# Designing a minibinder for a Neisseria restriction endonuclease

The target is a restriction endonuclease from Neisseria, possibly a single domain of it.

Target sequence: MGKQARLYMVRSTQGALYDVFFERGVAALAWPMLAEAAAKGFGREELTDIYRSAVPDVKLRTAQSGAAQMWRFVNELADGDAVLTYSPALRRYRVGRITGGAVHCPQWDDEKMSLVRPVEWLGEVCRDDLSVAAQRALGSVATLFAVSEACAAEIFERVGFQTA

Starting binder: MREALERLYRLVDELDAGEGPDIEQFVAAVKDLFKVADGEMIDVADAAADIINDYERGKPEREVLEELRRVLDRRRAAVEEYLRRQ

Computed backbone of the complex, before any changes:
Amino acid sequence: MGKQARLYMVRSTQGALYDVFFERGVAALAWPMLAEAAAKGFGREELTDIYRSAVPDVKLRTAQSGAAQMWRFVNELADGDAVLTYSPALRRYRVGRITGGAVHCPQWDDEKMSLVRPVEWLGEVCRDDLSVAAQRALGSVATLFAVSEACAAEIFERVGFQTA
Amino acid sequence: MREALERLYRLVDELDAGEGPDIEQFVAAVKDLFKVADGEMIDVADAAADIINDYERGKPEREVLEELRRVLDRRRAAVEEYLRRQ
Repeated sequence: MGKQARLYMVRSTQGALYDVFFERGVAALAWPMLAEAAAKGFGREELTDIYRSAVPDVKLRTAQSGAAQMWRFVNELADGDAVLTYSPALRRYRVGRITGGAVHCPQWDDEKMSLVRPVEWLGEVCRDDLSVAAQRALGSVATLFAVSEACAAEIFERVGFQTA
Repeated sequence: MREALERLYRLVDELDAGEGPDIEQFVAAVKDLFKVADGEMIDVADAAADIINDYERGKPEREVLEELRRVLDRRRAAVEEYLRRQ
């Protein structure tokens, strides 16, 4: 297994942050109430408790999902892994490589970019050029999710992503 | 695919009638639609998922449901045409 990078979707608030991710060289998650604790290495259960304390009427499943995404962003995504984000307006994905660890940027809490990882953005893929299987695999209600190996391979080929 | 689209639009009909399905029912319907959709029906699933994602980030459920209603109602004609061709 030539160390094949994994590919993760990081949604950009319906594309509102698509250009900002590129301009700032990052991918970001927007749970400000969790960002400091996640960056400090809190576990999923601790993050879930923090979410429920900050948003008392949140459903447990919603709190667990947000906590898990923040935890995975810090702990599961590795340097050298790929990320992509989507612009519905452009019908394009931007693909990049994670180049560093997660950092809480409190100055960006109000911009939905509280927890970031540095990314070297490499290129774009038009959604309509992807296979149906890839288009389905890129669908989810979650902000952060792992993309299937088959879909990742298709995208990597199109942008010329090279694993280290 | 017909069943997944009908499930989704039944929830929209309930919202239109003021009967209030909750966001979790929409999450399930959208996930099911992604498993089977193709062509322009993937766009329907994507539009709904983007709105649901705002709920995940803390937007009030009532506001998310109203936006789901508006966006999905706007796409209803395209969905009905798609189903007619099946």

All structures and binding outcomes here are computed predictions, not measurements.

## 1. Binder positions 37, 43 and 50

Problem: Is Ala37→Tyr/Asp43→Ala/Asp50→His likely to harm binding of the starting design, the initial template?

Solution: Yes, likely very harmful, and no reliable complex emerges. In the template, Asp43 forms salt bridges with target Arg91 and Arg127, Asp50 pairs with target Arg11, and Ala37's backbone hydrogen-bonds to target Arg136. Removing negative charge opposite arginines is a plausible cause, though the swaps cannot be judged separately.

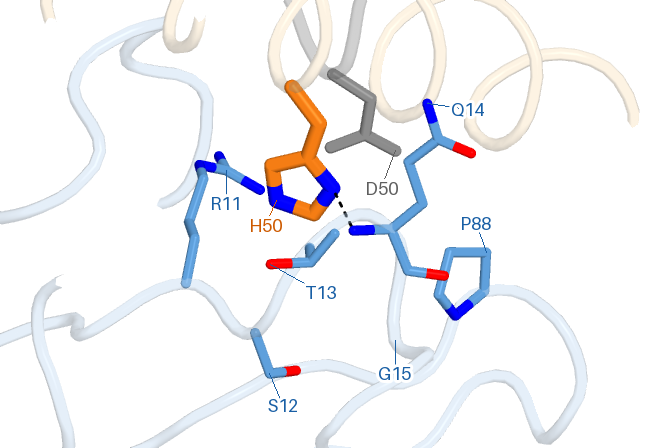
Asp50→His near target Arg11, Gln14 and Pro88, with the old side chain gray, the new one orange and target residues blue. These views use one predicted model apiece and draw its polar contacts as dashes; the discussion ignores those that don't recur across predictions.

## 2. Binder positions 37, 56 and 57

Problem: If Ala37→Lys/Glu56→Ser/Arg57→Glu were the only difference from the template, would predicted binding remain the same?

Solution: No, it would fall sharply, leaving the binder's placement uncertain. The template's Glu56 hydrogen-bonds to target Ser65, Gln69 and the Thr143 backbone, and its Arg57 to target Thr13. Serine may be too short for that network, while Lys37 could bring positive charge near target Arg136. Any of the swaps may be responsible.

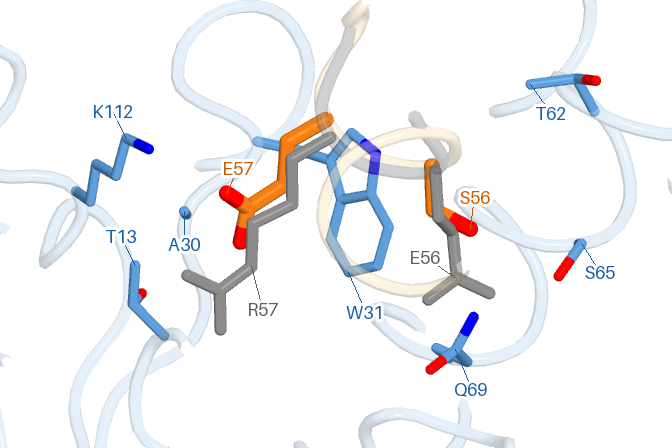
Glu56→Ser/Arg57→Glu near target Thr13, Trp31, Ser65 and Gln69.

## 3. Binder positions 23, 37 and 58

Problem: Is the Ile23→Gln/Ala37→Gln/Gly58→Trp candidate expected to keep, gain or lose binding?

Solution: It is likely to lose a great deal, with no trustworthy docking. Binder Ile23 and Gly58 only graze target Lys59 and Tyr51, respectively, so the contacts explain little. Replacing the small loop residues at 37 and 58 might strain the binder itself.

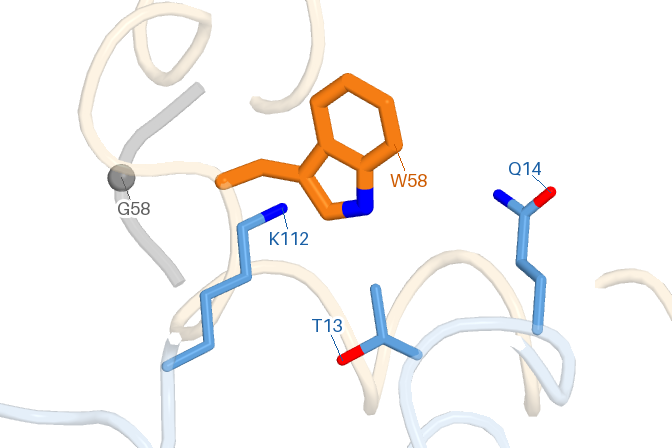
Gly58→Trp laid onto the template's pose, near target Thr13, Gln14 and Lys112.

## 4. Binder positions 24, 37 and 42

Problem: Is Glu24→Tyr/Ala37→His/Ile42→Tyr likely to harm binding?

Solution: Yes, likely severely, and the complex cannot be modelled with confidence. Tyr24 lacks the charge for Glu24's salt bridge with target Arg61, and Tyr42 may be too bulky where Ile42 rests against target Arg127 and Gln135. Every candidate so far replaces Ala37, which makes that position suspect, but none changes it alone.

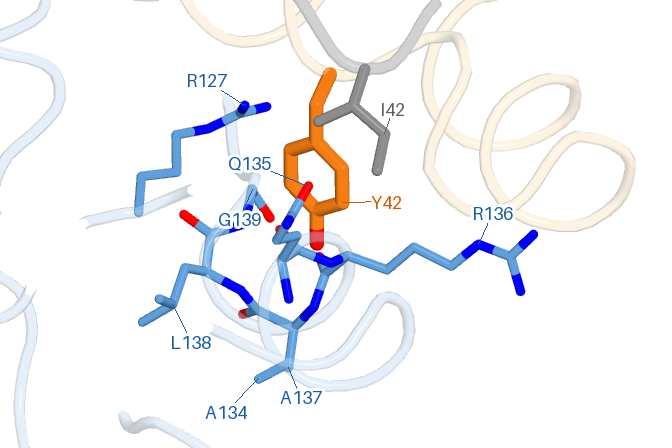
Ile42→Tyr laid onto the template's pose, near target Arg127, Gln135 and Arg136.

## 5. Binder positions 46, 50 and 57

Problem: With Asp46→Phe/Asp50→Ala/Arg57→Met as the only difference, would predicted binding remain the same?

Solution: No, it would rise greatly, and this candidate becomes the template. Asp46 only brushes the target, whereas Phe46 lies against target Arg127 and Gln135, whose long side chains can support an aromatic ring. Ala50 gives up the salt bridge to target Arg11, and Met57 the hydrogen bond to target Thr13. Elsewhere, binder Asp38 meets target Val132, and binder Asn53 bonds to target Gln14. The ring is a plausible source of the gain, but is not tested alone.

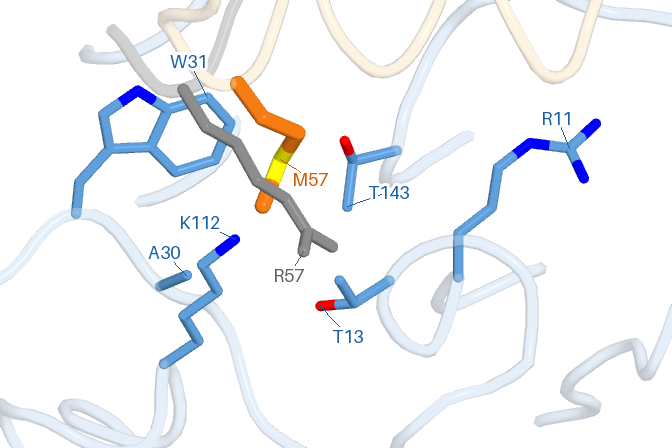
Arg57→Met near target Thr13, Ala30, Trp31 and Thr143.

## 6. Binder position 56

Problem: Is the Glu56→Gly candidate expected to keep, gain or lose binding?

Solution: It is likely to lose heavily. Glu56 hydrogen-bonds to target Gln69, while Gly56 only skims target Trp31 and Thr62. Binder Phe46 also slips off target Gln135. The site appears to need a polar side chain, and glycine may loosen the binder's helix too.

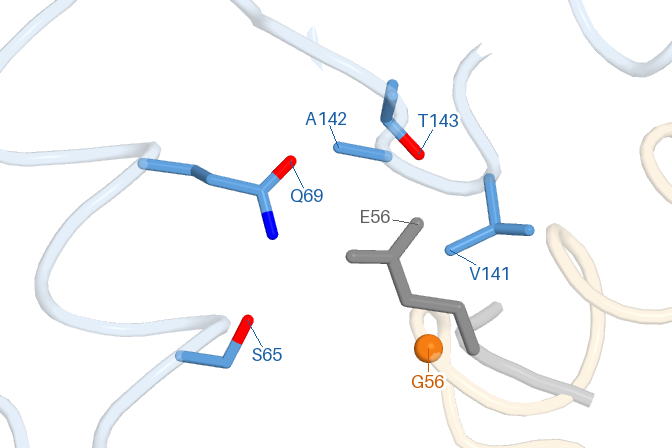
Glu56→Gly near target Ser65, Gln69 and Thr143.

## 7. Binder position 34

Problem: Is Phe34→Ser likely to harm binding?

Solution: Yes, likely very harmful. Phe34, in the binder's second helix, covers target Gly139, a loop residue whose lack of a side chain lets a ring approach the backbone. Small, polar Ser34 hardly reaches it. Binder Phe46 picks up contact with that glycine, apparently without making up the loss.

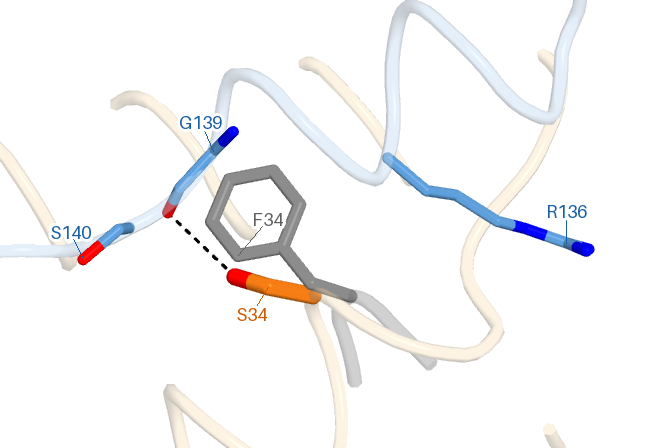
Phe34→Ser near target Arg136, Gly139 and Ser140.

## 8. Binder position 34

Problem: If Phe34→Tyr were the only difference, would predicted binding remain the same?

Solution: No, it would drop steeply, with no dependable bound arrangement. Tyrosine keeps the ring that covers target Gly139 and adds only a hydroxyl. Together with the serine result, this suggests that the spot prefers a wholly nonpolar side chain.

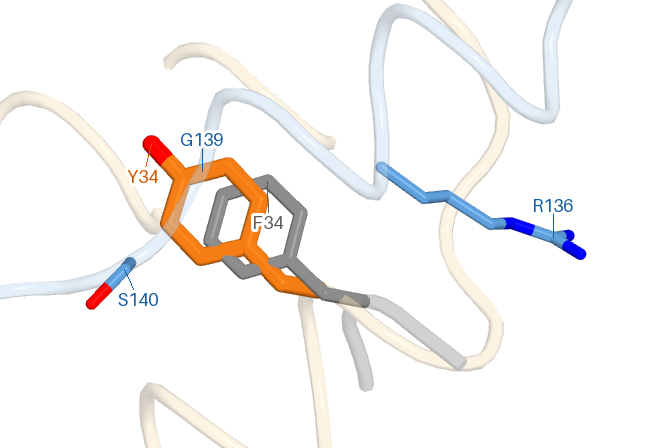
Phe34→Tyr near target Arg136, Gly139 and Ser140.

## 9. Binder position 27

Problem: Is the Val27→Lys candidate expected to keep, gain or lose binding?

Solution: It is likely to keep about the same binding. Val27 lies just within reach of target Val141, and the longer Lys27 rests against it. This position seems peripheral, since the added contact brings no clear benefit. The template keeps valine.

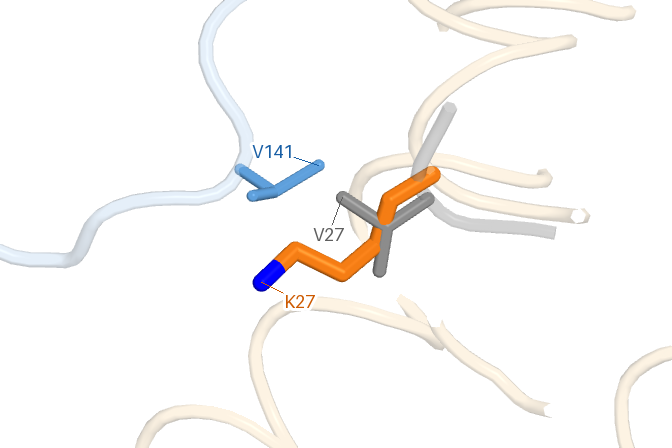
Val27→Lys beside target Val141.

## 10. Binder positions 34, 36 and 49

Problem: Is Phe34→Tyr/Val36→Ser/Ala49→Ser likely to harm binding?

Solution: Yes, likely by a wide margin. Tyr34 lies on target Gly139 and Ser140, Ser36 retains the backbone hydrogen bond to target Arg136, and Ser49 moves onto target Val141. Although binder Phe46 leaves target Gln135, these contacts hardly explain the loss. Tyr34 fares badly alone, so it may be enough here.

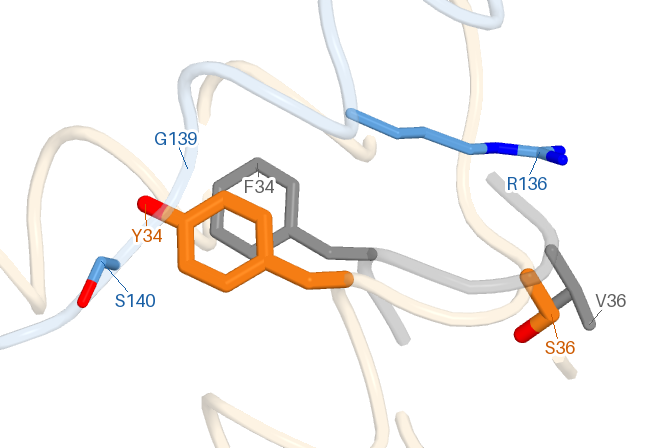
Phe34→Tyr/Val36→Ser near target Arg136, Gly139 and Ser140.

## 11. Binder position 42

Problem: With Ile42→Lys as the only difference, would predicted binding remain the same?

Solution: No, it would decline sharply, and no convincing complex forms. Ile42, in the binder's third helix, sits against target Gln135 and Arg136. Lysine probably exchanges that compact nonpolar contact for repulsion from the nearby arginines.

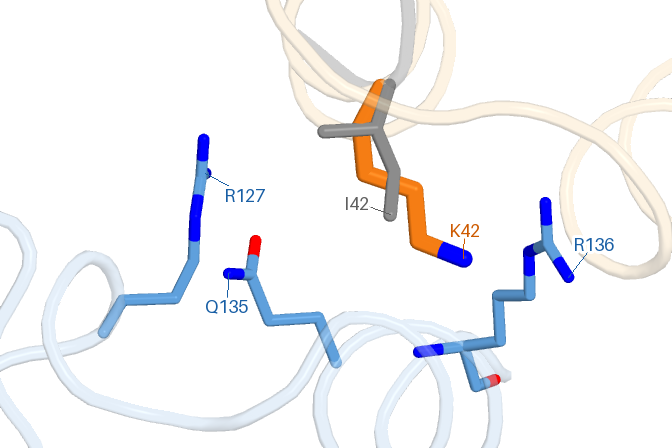
Ile42→Lys laid onto the template's pose, near target Arg127, Gln135 and Arg136.

## 12. Binder position 43

Problem: Is the Asp43→Asn candidate expected to keep, gain or lose binding?

Solution: It is likely to lose much of it, and the docking becomes unreliable. Asparagine nearly matches aspartate in shape but is neutral, so it cannot form the salt bridges with target Arg91 and Arg127. The charge itself appears to matter.

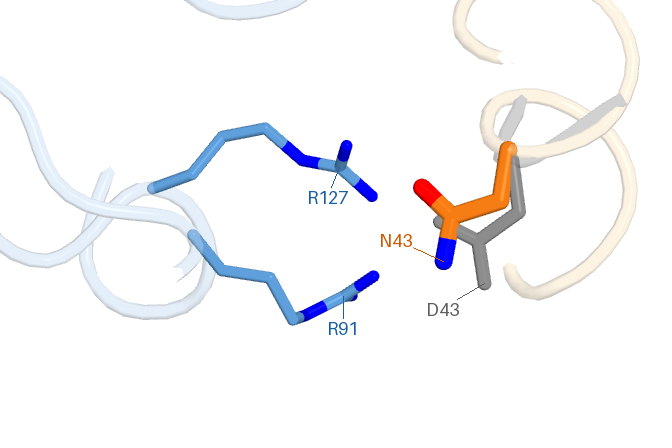
Asp43→Asn laid onto the template's pose, near target Arg91 and Arg127.

## 13. Binder position 34

Problem: Is Phe34→Glu likely to harm binding?

Solution: Yes, likely very harmful, with no well-defined placement on the target. Glutamate replaces the ring over target Gly139 with a charge that is costly to shield from water. Even with target Arg136 nearby, this position seems to need nonpolar packing.

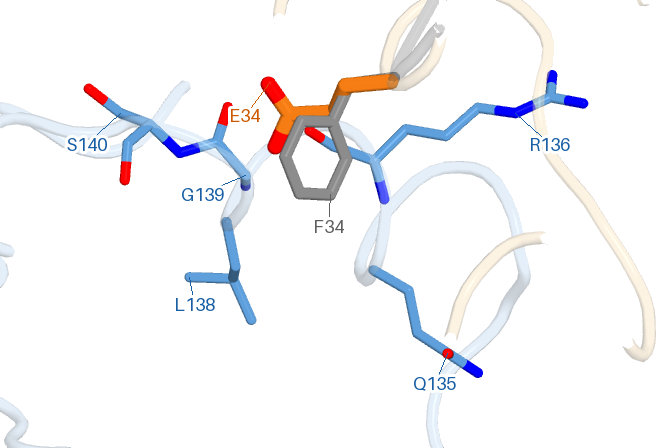
Phe34→Glu laid onto the template's pose, near target Arg136, Gly139 and Ser140.

## 14. Binder position 35

Problem: If Lys35→Trp were the only difference, would predicted binding remain the same?

Solution: No, it would fall markedly, leaving the complex in doubt. Lys35 makes only glancing contact with target Arg136, so the contacts do not explain this result. Tryptophan might disturb the end of the binder's second helix.

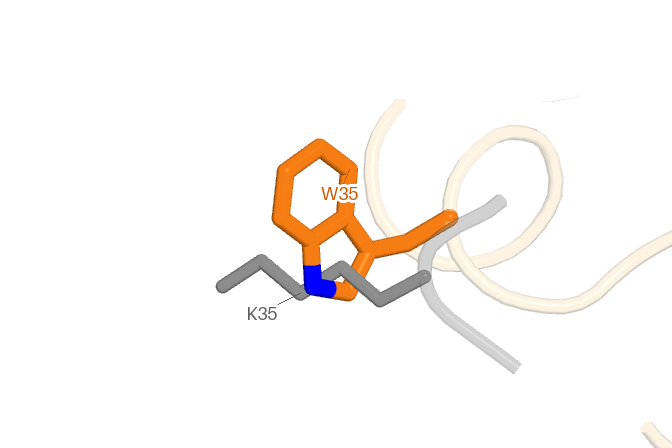
Lys35→Trp, with no target residue close enough to be drawn.

## 15. Binder position 50

Problem: Is the Ala50→Asp candidate expected to keep, gain or lose binding?

Solution: It is likely to gain, and it becomes the template. Ala50 scarcely meets target Gln14, whereas Asp50 restores the salt bridge with target Arg11 and both packs against and hydrogen-bonds to Gln14. Binder Tyr55 also bonds to target Lys59. This reversal suggests that candidate 5 improves despite its alanine, thanks to Phe46, Met57 or both.

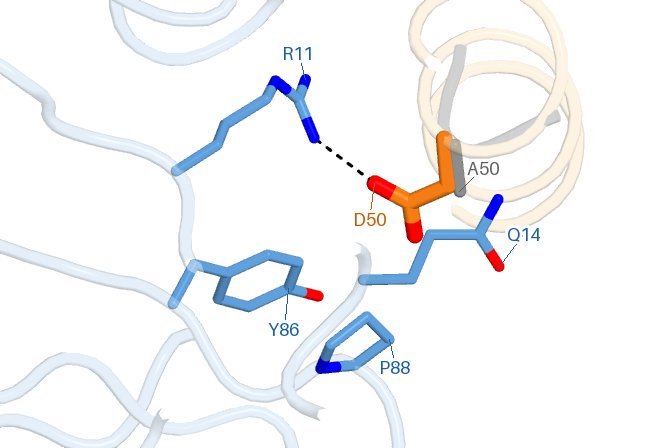
Ala50→Asp near target Arg11, Gln14, Tyr86 and Pro88.

## 16. Binder position 56

Problem: Is Glu56→Asp likely to harm binding?

Solution: No, likely beneficial, and the swap joins the template. Glu56 hydrogen-bonds to target Gln69 and the Thr143 backbone and packs against target Ala142. Asp56 keeps all of this and adds bonds to the hydroxyls of target Ser65 and Thr143. The shorter side chain seems to position the same charge better. Binder Tyr55 switches from target Lys59 to Thr62.

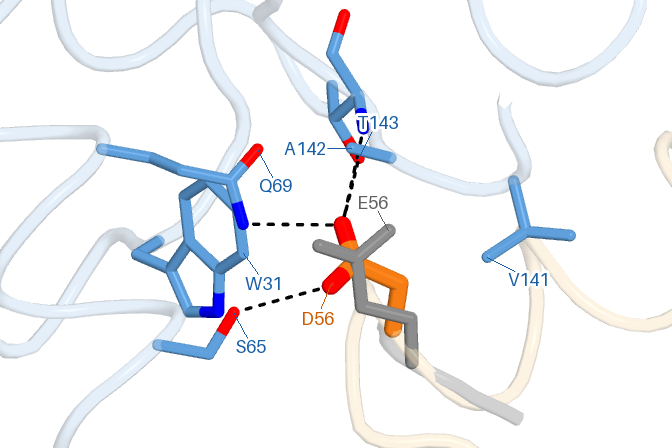
Glu56→Asp near target Ser65, Gln69, Ala142 and Thr143.

## 17. Binder positions 42, 53 and 56

Problem: With Ile42→Met/Asn53→Trp/Asp56→Leu as the only difference, would predicted binding remain the same?

Solution: No, it would decrease greatly. Met42 still touches target Gln135. Trp53 lies against target Arg11, Ala142 and Thr143, but loses Asn53's hydrogen bonds to target Gln14, Thr143 and the Val141 backbone. Leu56 keeps only the packing on Ala142. Nonpolar bulk probably cannot replace this polar network, though no swap is isolated.

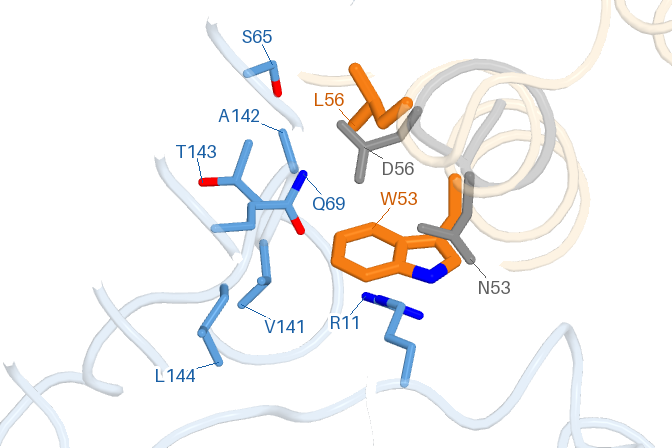
Asn53→Trp/Asp56→Leu near target Arg11, Ser65, Gln69 and Thr143.

## The final design

Candidate 16 is the best overall. It differs from the start by Asp46→Phe/Glu56→Asp/Arg57→Met and is predicted to bind far better, with a confidently modelled interface.

Final binder: MREALERLYRLVDELDAGEGPDIEQFVAAVKDLFKVADGEMIDVAFAAADIINDYDMGKPEREVLEELRRVLDRRRAAVEEYLRRQ

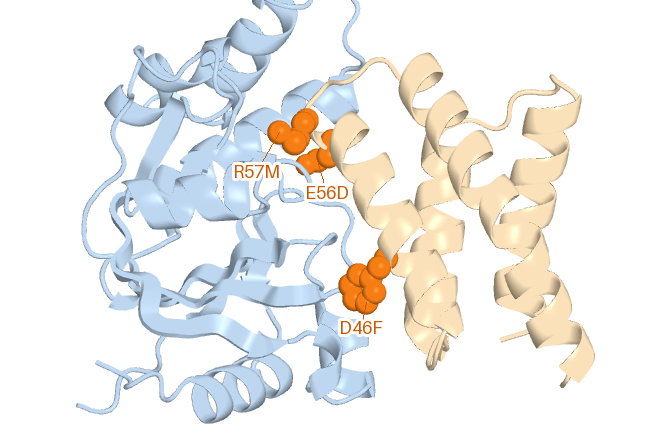
The final complex, with the target pale blue, the binder pale orange and side chains that differ from the start as orange spheres.

## What this target wants from a binder

The predictions favor acidic residues at specific sites, mostly along the binder's third helix: Asp43 facing target Arg91 and Arg127, Asp50 facing target Arg11, and the short Asp56 among target Ser65, Gln69 and Thr143. Binder Asn53 extends this polar network to target Gln14 and the Val141 backbone, though it is never tested alone.

They also favor nonpolar side chains beside these anchors: binder Phe34 over target Gly139, and binder Ile42 against target Gln135. Binder Phe46, lying on target Tyr86, Arg127 and Gln135, is worth keeping with Met57, since their contributions are not separated.

The predictions argue against neutralizing binder positions 43, 50 or 56, adding a hydroxyl or charge at 34, or placing lysine at 42 or tryptophan at 35. Keeping binder Ala37, whose backbone bonds to target Arg136, is prudent, although the evidence comes only from combined swaps.